# Side-chain swaps in a minibinder against a histidine phosphatase family protein

The surface covered by the binder consisted mainly of a helix and a nearby loop of the target, a histidine phosphatase family protein. The helix presented polar, charged and small aliphatic side chains, while the loop offered a methionine and backbone groups available for hydrogen bonding. The 92-residue minibinder met this surface with its third and fourth strands and its helix.

Target sequence: MGEIILVRHGQANSGAQDEESYDKLSDLGHQQAKWLGAYFAKRENSFDRVISGNLRRHRETAAGLGYADPGIDPRLNEMDYFNLGRALEEVHGVPFPGPDEFADHVPQVMEAWHRAEIMGVETFQSFEDRVIGVLQEAAAPGVRVLCVTSGGVIGMIIRHLLALDPTRMAHILLPIMNTSVHRVHVTPRGPILAGYNAIPHLDHADRAHAVTHY

Starting binder sequence: SEVIPVPKKIEVGKESGIKITLLILMILEGGKYYLIIKGKITDKNGKEKKFVLYLDYDPENKKKTENIIVKLLKYVTRENFKIDVEVKLELL

In silico complex, binder last:
Amino acid sequence: MGEIILVRHGQANSGAQDEESYDKLSDLGHQQAKWLGAYFAKRENSFDRVISGNLRRHRETAAGLGYADPGIDPRLNEMDYFNLGRALEEVHGVPFPGPDEFADHVPQVMEAWHRAEIMGVETFQSFEDRVIGVLQEAAAPGVRVLCVTSGGVIGMIIRHLLALDPTRMAHILLPIMNTSVHRVHVTPRGPILAGYNAIPHLDHADRAHAVTHY
Amino acid sequence: SEVIPVPKKIEVGKESGIKITLLILMILEGGKYYLIIKGKITDKNGKEKKFVLYLDYDPENKKKTENIIVKLLKYVTRENFKIDVEVKLELL
């Protein structure tokens, strides 16, 4: 049975006001990745392939896991939420969110994007196609693939596997924790979701401070 | 942030009974350029669909942005009709 393991990148530079400044791991983000790397090493697991998005936060997470030279696949890159949020503000007057408003904002973006009322450099369909393209290419019998990516990509994969509407996609992606582990089993009947949002490397009394998300 | 006024209304893809109207604004914010493109498609039956594109813009590579806009317009009109469009970004 094949398996695809999806890891969300470590905590990024959350206070940043642009994508370039955001796109680096915080000190805690580096530590989260190192702890997950140690967890994987203790399991004596081997991955036949390791691939990463090409964003800095993806590459730094992969390095922290112990993979300094993963395969790079830009189809694992996150959606451009900043542009989509600005487009939503222009079309519906929804203000760009502060931290406390993010959980209410994401469903509205996903729904408007899905309806093609807003777009950035790509459509909802183009994002879906590139993400599902990676899933299909990585799904091989007897092959274990590790993917380092982002919550939006993981949410789209889960949406595909469970046939979720865009609001439910938003709900599933919002609680995805930094360096969380998600598992897809490759069966003869297709890929199935076998694990969601696991943090075994952080499930520790003295690491509770390192449990972070959106 | 600073809005630079290059408001240009562009009509593109005038195939039989389909109108596409674009309002394009350029924004300079944090030393980076962006385009806000507010669009409206009116089909043969008068039904309207409104949309907004928010794009990073490099004035030194206008053709890249033009090609992105064309691809997005073809996507927005896809269920209605196949159209061929050409977009030219020209600064006044």

All structures and binding effects described here were predicted by a model, and experiments might show otherwise. Each mutant was compared with the template, meaning the best design up to that point.

## 1. Y54R

Binder Y54, on strand 4, lay against target N83, R86 and A87, with backbone hydrogen bonds to N83 and M119. Predicted binding after Y54R was far worse than that of the template. The mutant could not be placed reliably on the target, possibly because the swap brought a long, positive side chain close to target R86.

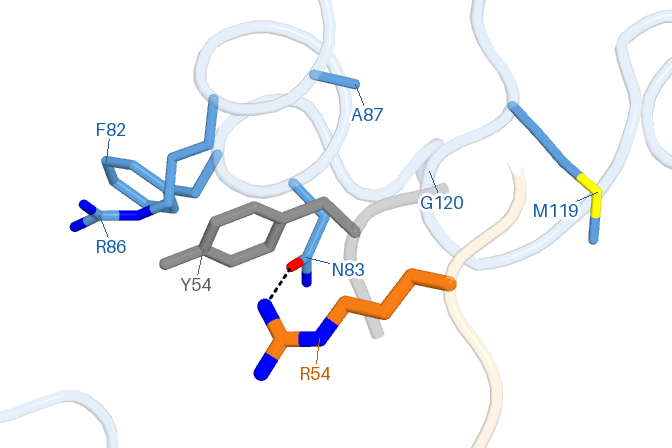
Y54R among target F82, N83, R86, A87, M119 and G120, with the old side chain in gray, the new one in orange and target residues in blue. In every panel, a dashed line is a polar contact in that particular model; the text follows the consensus of the predictions, so the two can differ.

## 2. L72E

L72, in the binder's helix, only grazed target M119, G120, E122 and T123. With L72E in place, modelled binding was far weaker than for the template. No dependable complex emerged. A carboxylate may have been costly to bury here, particularly near target E122.

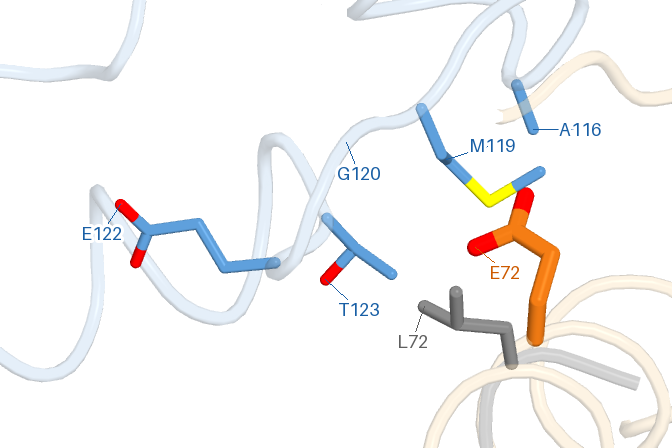
L72E overlaid on the template's pose, with target A116, M119, G120, E122 and T123.

## 3. Y54K

This swap put lysine in place of the binder tyrosine that rested on target N83, R86 and A87. Set against the template, the mutant was predicted to bind far more weakly. Its position was uncertain, and the parallel with arginine suggested that a long cation was poorly suited to the neighbourhood of target R86.

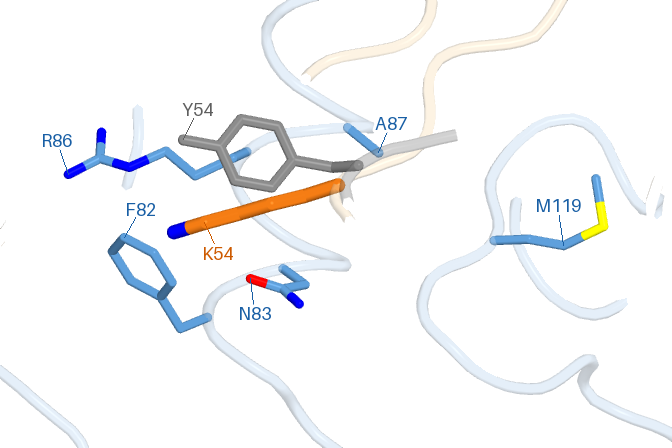
Y54K overlaid on the template's pose, with target F82, N83, R86, A87 and M119.

## 4. D56N+L72P

Binder D56, on strand 4, hydrogen-bonded to target N83 and sat near the like charge of target D80, while binder L72 brushed the target loop. D56N+L72P underperformed the template by a wide computed margin. No trustworthy arrangement was found. Proline could have disrupted the binder's helix, although the effects of the swaps could not be separated.

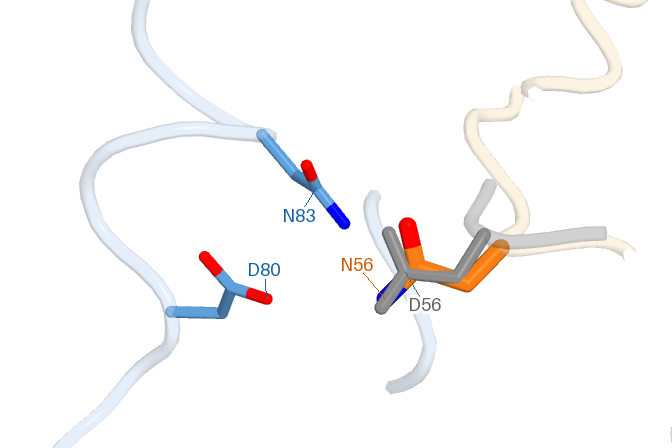
D56N overlaid on the template's pose, with target D80 and N83.

## 5. F51Y

Binder F51, on strand 4, leaned on target E117 and M119. With F51Y in place, predicted binding fell steeply. The model offered no reliable contacts, but the added hydroxyl may have been crowded or buried without a partner.

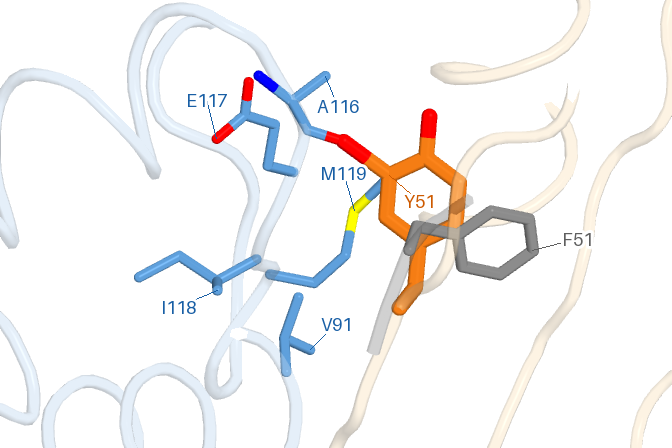
F51Y beside target V91, A116, E117, I118 and M119.

## 6. L55A

Further along strand 4, binder L55 covered target G120 and V121. Computed binding after L55A was much poorer than that of the template. The complex was ill defined, plausibly because alanine was too short to maintain hydrophobic contact with the target loop.

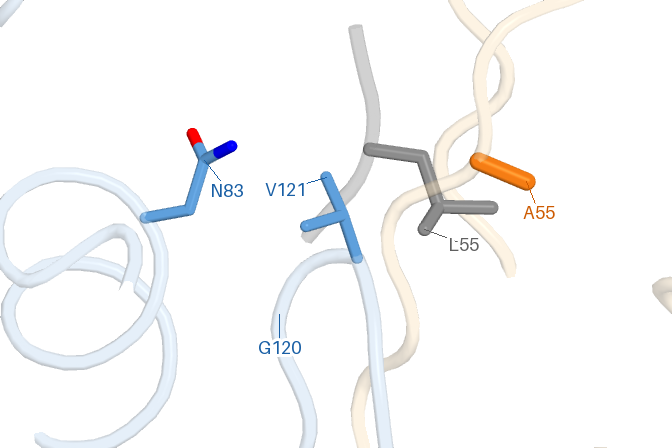
L55A with target N83, G120 and V121.

## 7. L53Q+Y75R

Binder L53, on strand 4, touched target M119, and Y75, in the binder's helix, rested on target T123 and Q125. With L53Q+Y75R in place, binding was expected to be far weaker than for the template. No convincing bound position resulted. Glutamine may have been too polar a neighbour for the methionine, but either swap could have been responsible.

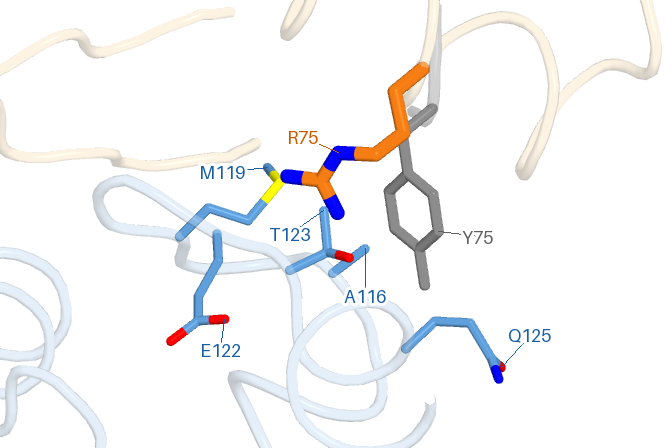
Y75R overlaid on the template's pose, with target A116, M119, E122, T123 and Q125.

## 8. Y75W

This swap enlarged the binder's aromatic side chain facing target T123 and Q125. Relative to the template, the mutant bound far more weakly in the model. It had no well-determined placement, and the bulkier indole may have fitted poorly against this polar patch.

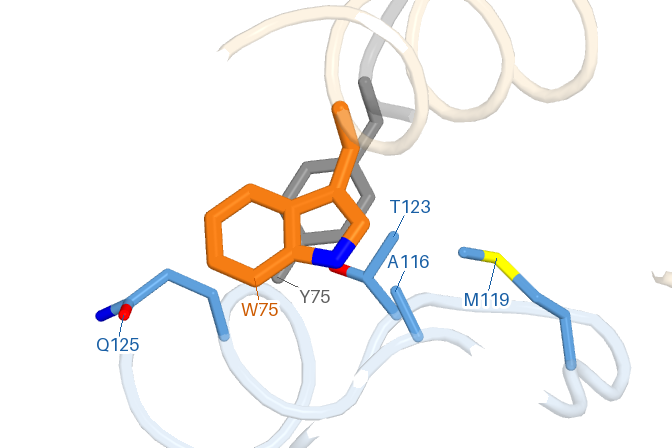
Y75W with target A116, M119, T123 and Q125.

## 9. Y75L

Here leucine replaced binder Y75 opposite target T123 and Q125. On assessment, Y75L was predicted to underperform the template severely. Its contacts could not be established. A wholly nonpolar side chain may have covered polar target groups while offering them no hydrogen bonds.

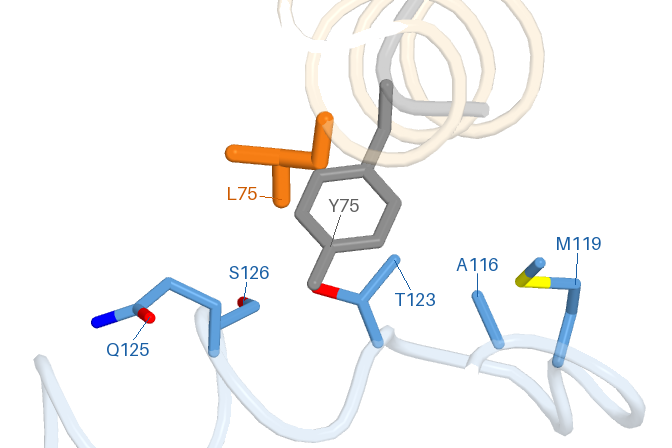
Y75L with target A116, M119, T123, Q125 and S126.

## 10. D56S

Serine replaced the binder aspartate that hydrogen-bonded to target N83 near target D80. With D56S in place, modelled binding dropped sharply. No reliable complex was obtained. The aspartate's hydrogen bond may have been worth more than any relief from charge repulsion.

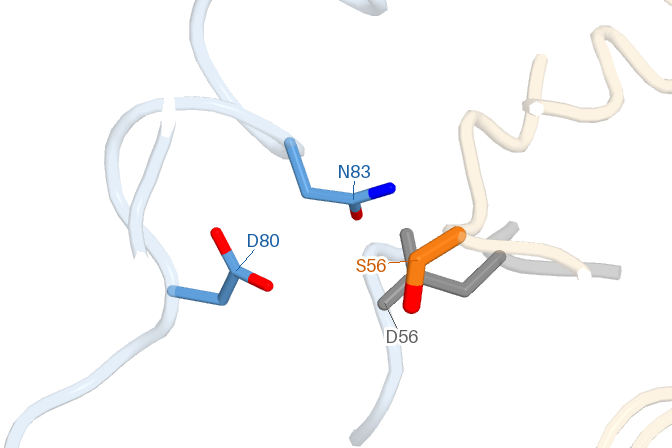
D56S with target D80 and N83.

## 11. Y54T+N80Q

The starting design was still the template. Its Y54 lay across target N83, R86 and A87, whereas N80, in the binder's helix, had no persistent target contact. Predicted binding after Y54T+N80Q was far better than that of the template, and both swaps were carried forward.

Binder T54 retained the packing and the backbone pairing with target M119, and hydrogen-bonded to the backbone of target N83. Binder Q80 only just reached target A116. Elsewhere, binder Y34 gained contact with target R86, binder K49 a hydrogen bond to the backbone of target R115, and binder E79 a hydrogen bond to target T123. Threonine is compact and favors strands, so it may have let the surfaces settle together, although neither swap was tested alone.

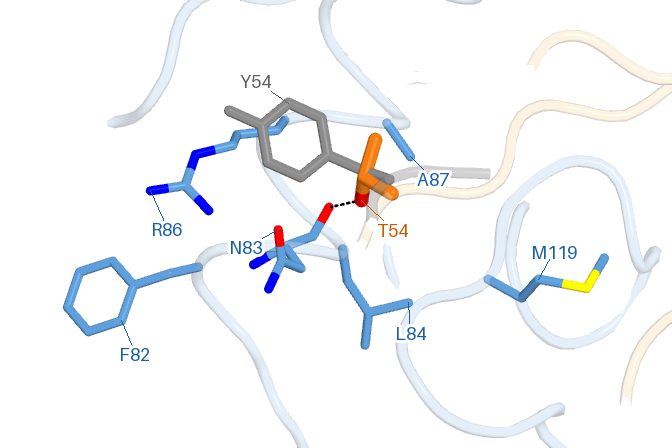
Y54T with target F82, N83, L84, R86, A87 and M119.

## 12. V3R

V3, in a loop near the binder's amino terminus, made no lasting contact with the target. With V3R in place, computed binding was stronger than for the template, and this mutant took over that role. Binder R3 formed a salt bridge with target E90, which was also the partner of binder K38. Arginine's reach and charge probably accounted for the gain.

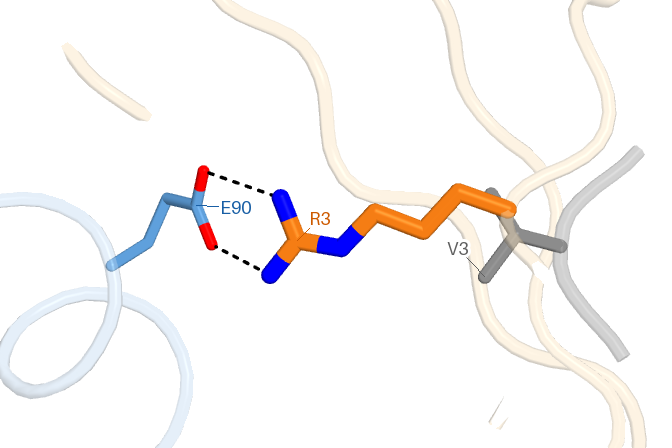
V3R with target E90.

## 13. K50T+V52P

On strand 4, binder K50 skimmed target A116 and E117. Binder V52 nestled against target A87, E90 and V91, and its backbone paired with that of target E117 and M119. Compared with the template, K50T+V52P was predicted to bind far more weakly. No credible complex formed. Proline lacks an amide hydrogen and probably broke the pairing, though K50T could also have contributed.

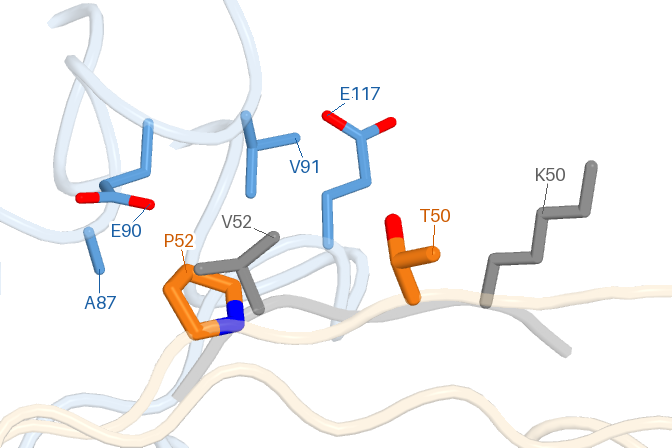
K50T+V52P with target A87, E90, V91 and E117.

## 14. Y75D

In the current template, binder Y75 lay against target T123 and S126. Y75D outperformed the template in the prediction and was retained. Binder D75 touched those residues only lightly, while binder T54 gained a hydrogen bond to target N83.

A short, polar side chain may have suited this patch better than tryptophan, leucine or the long arginine. Those were tried in an earlier template, however, and the local contacts did not themselves explain the gain.

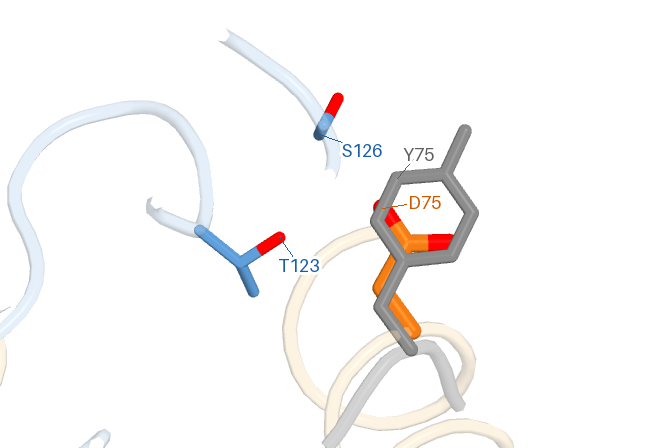
Y75D with target T123 and S126.

## 15. K38H

Binder K38, on strand 3, lay alongside target E90 and formed a salt bridge with it. With K38H in place, predicted binding stayed about level, and the template was unchanged. Binder H38 still contacted target E90, now with a hydrogen bond. This may have sufficed because binder R3 already supplied a countercharge.

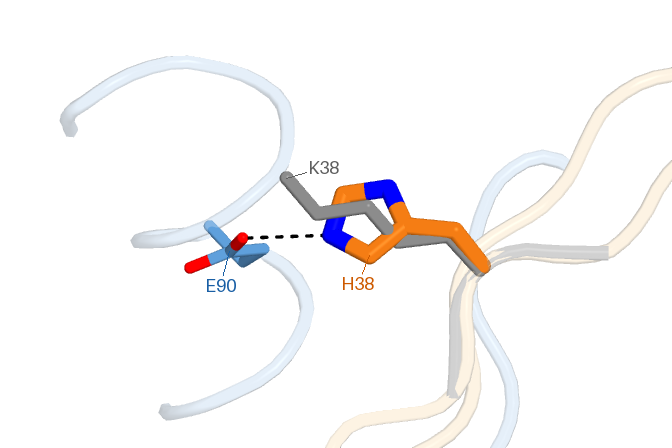
K38H with target E90.

## 16. K32A+L55I

Binder K32, on strand 3, formed salt bridges with target D18 and E20, and binder L55 touched target V121. Modelled binding after K32A+L55I was on par with that of the template, so neither swap was kept.

Binder A32 lost the bridges, whereas I55 preserved the contact with target V121. Binder D56 also gained a salt bridge with target R86, and binder I68 came against target V121. Either the lost bridges mattered little or the gains offset them.

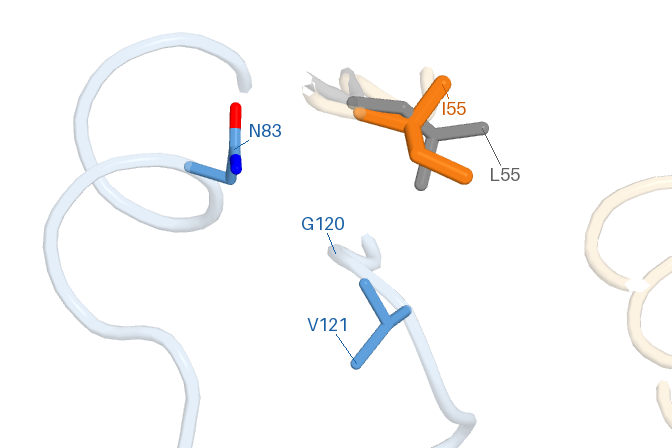
L55I with target N83, G120 and V121.

## 17. Y34R+I36Y

On strand 3, binder Y34 rested on target R86 and binder I36 on target E90. With Y34R+I36Y in place, expected binding was far weaker than for the template. The mutant could not be positioned with confidence. Repulsion from target R86 and crowding near target E90 were both plausible causes.

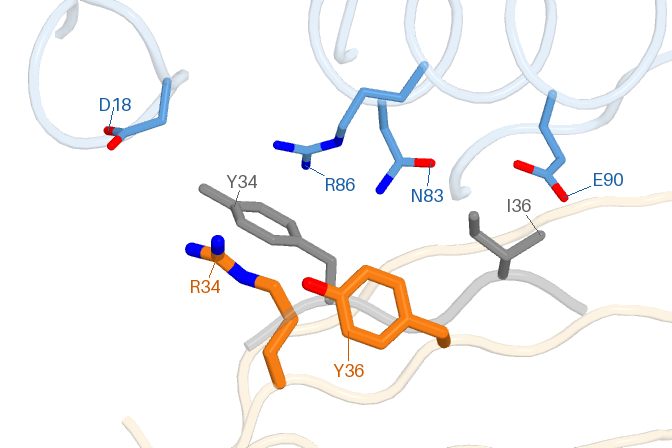
Y34R+I36Y with target D18, N83, R86 and E90.

## The resulting design and the target's preferences

The best design carried V3R+Y54T+Y75D+N80Q. Its interface was modelled with confidence, and it was predicted to bind far better than the starting design.

Final binder sequence: SERIPVPKKIEVGKESGIKITLLILMILEGGKYYLIIKGKITDKNGKEKKFVLTLDYDPENKKKTENIIVKLLKDVTREQFKIDVEVKLELL

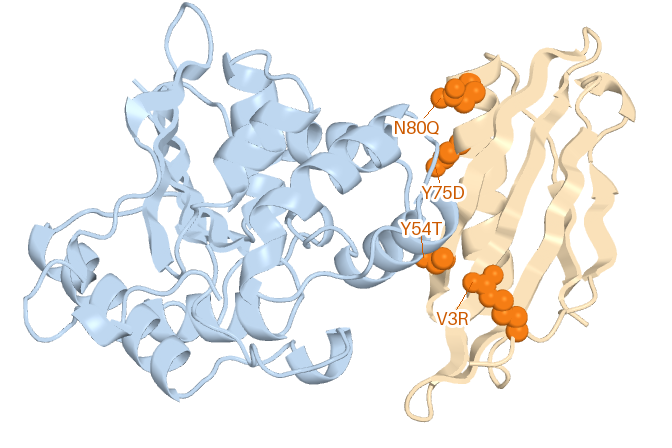
The whole final complex, with the target in pale blue, the binder in pale orange and side chains differing from the start as orange spheres.

The predictions favored a binder strand whose backbone paired, at positions 52 and 54, with target E117 and M119. Around it they favored hydrophobic side chains: binder F51, L53, L72 and V76 against target M119, binder V52 against the target helix, and leucine or perhaps isoleucine at binder position 55 against target V121. Compact threonine, tested only with N80Q, did best at binder position 54.

Toward the rim, the predictions favored polar partners: binder D56 for target N83, binder E79 for target T123 and, in the later template, a short aspartate at binder position 75. Target E90 was best served by arginine at binder position 3, with lysine or histidine at 38, while the salt bridges of binder K32 appeared replaceable.

The binder swaps to avoid, on these predictions, were long cations at 54, tyrosine at 51, alanine at 55, serine at 56, glutamate at 72, and tryptophan or leucine at 75. Proline in the pairing strand or the helix, L53Q+Y75R and Y34R+I36Y were also disfavored, although that evidence came only from paired swaps.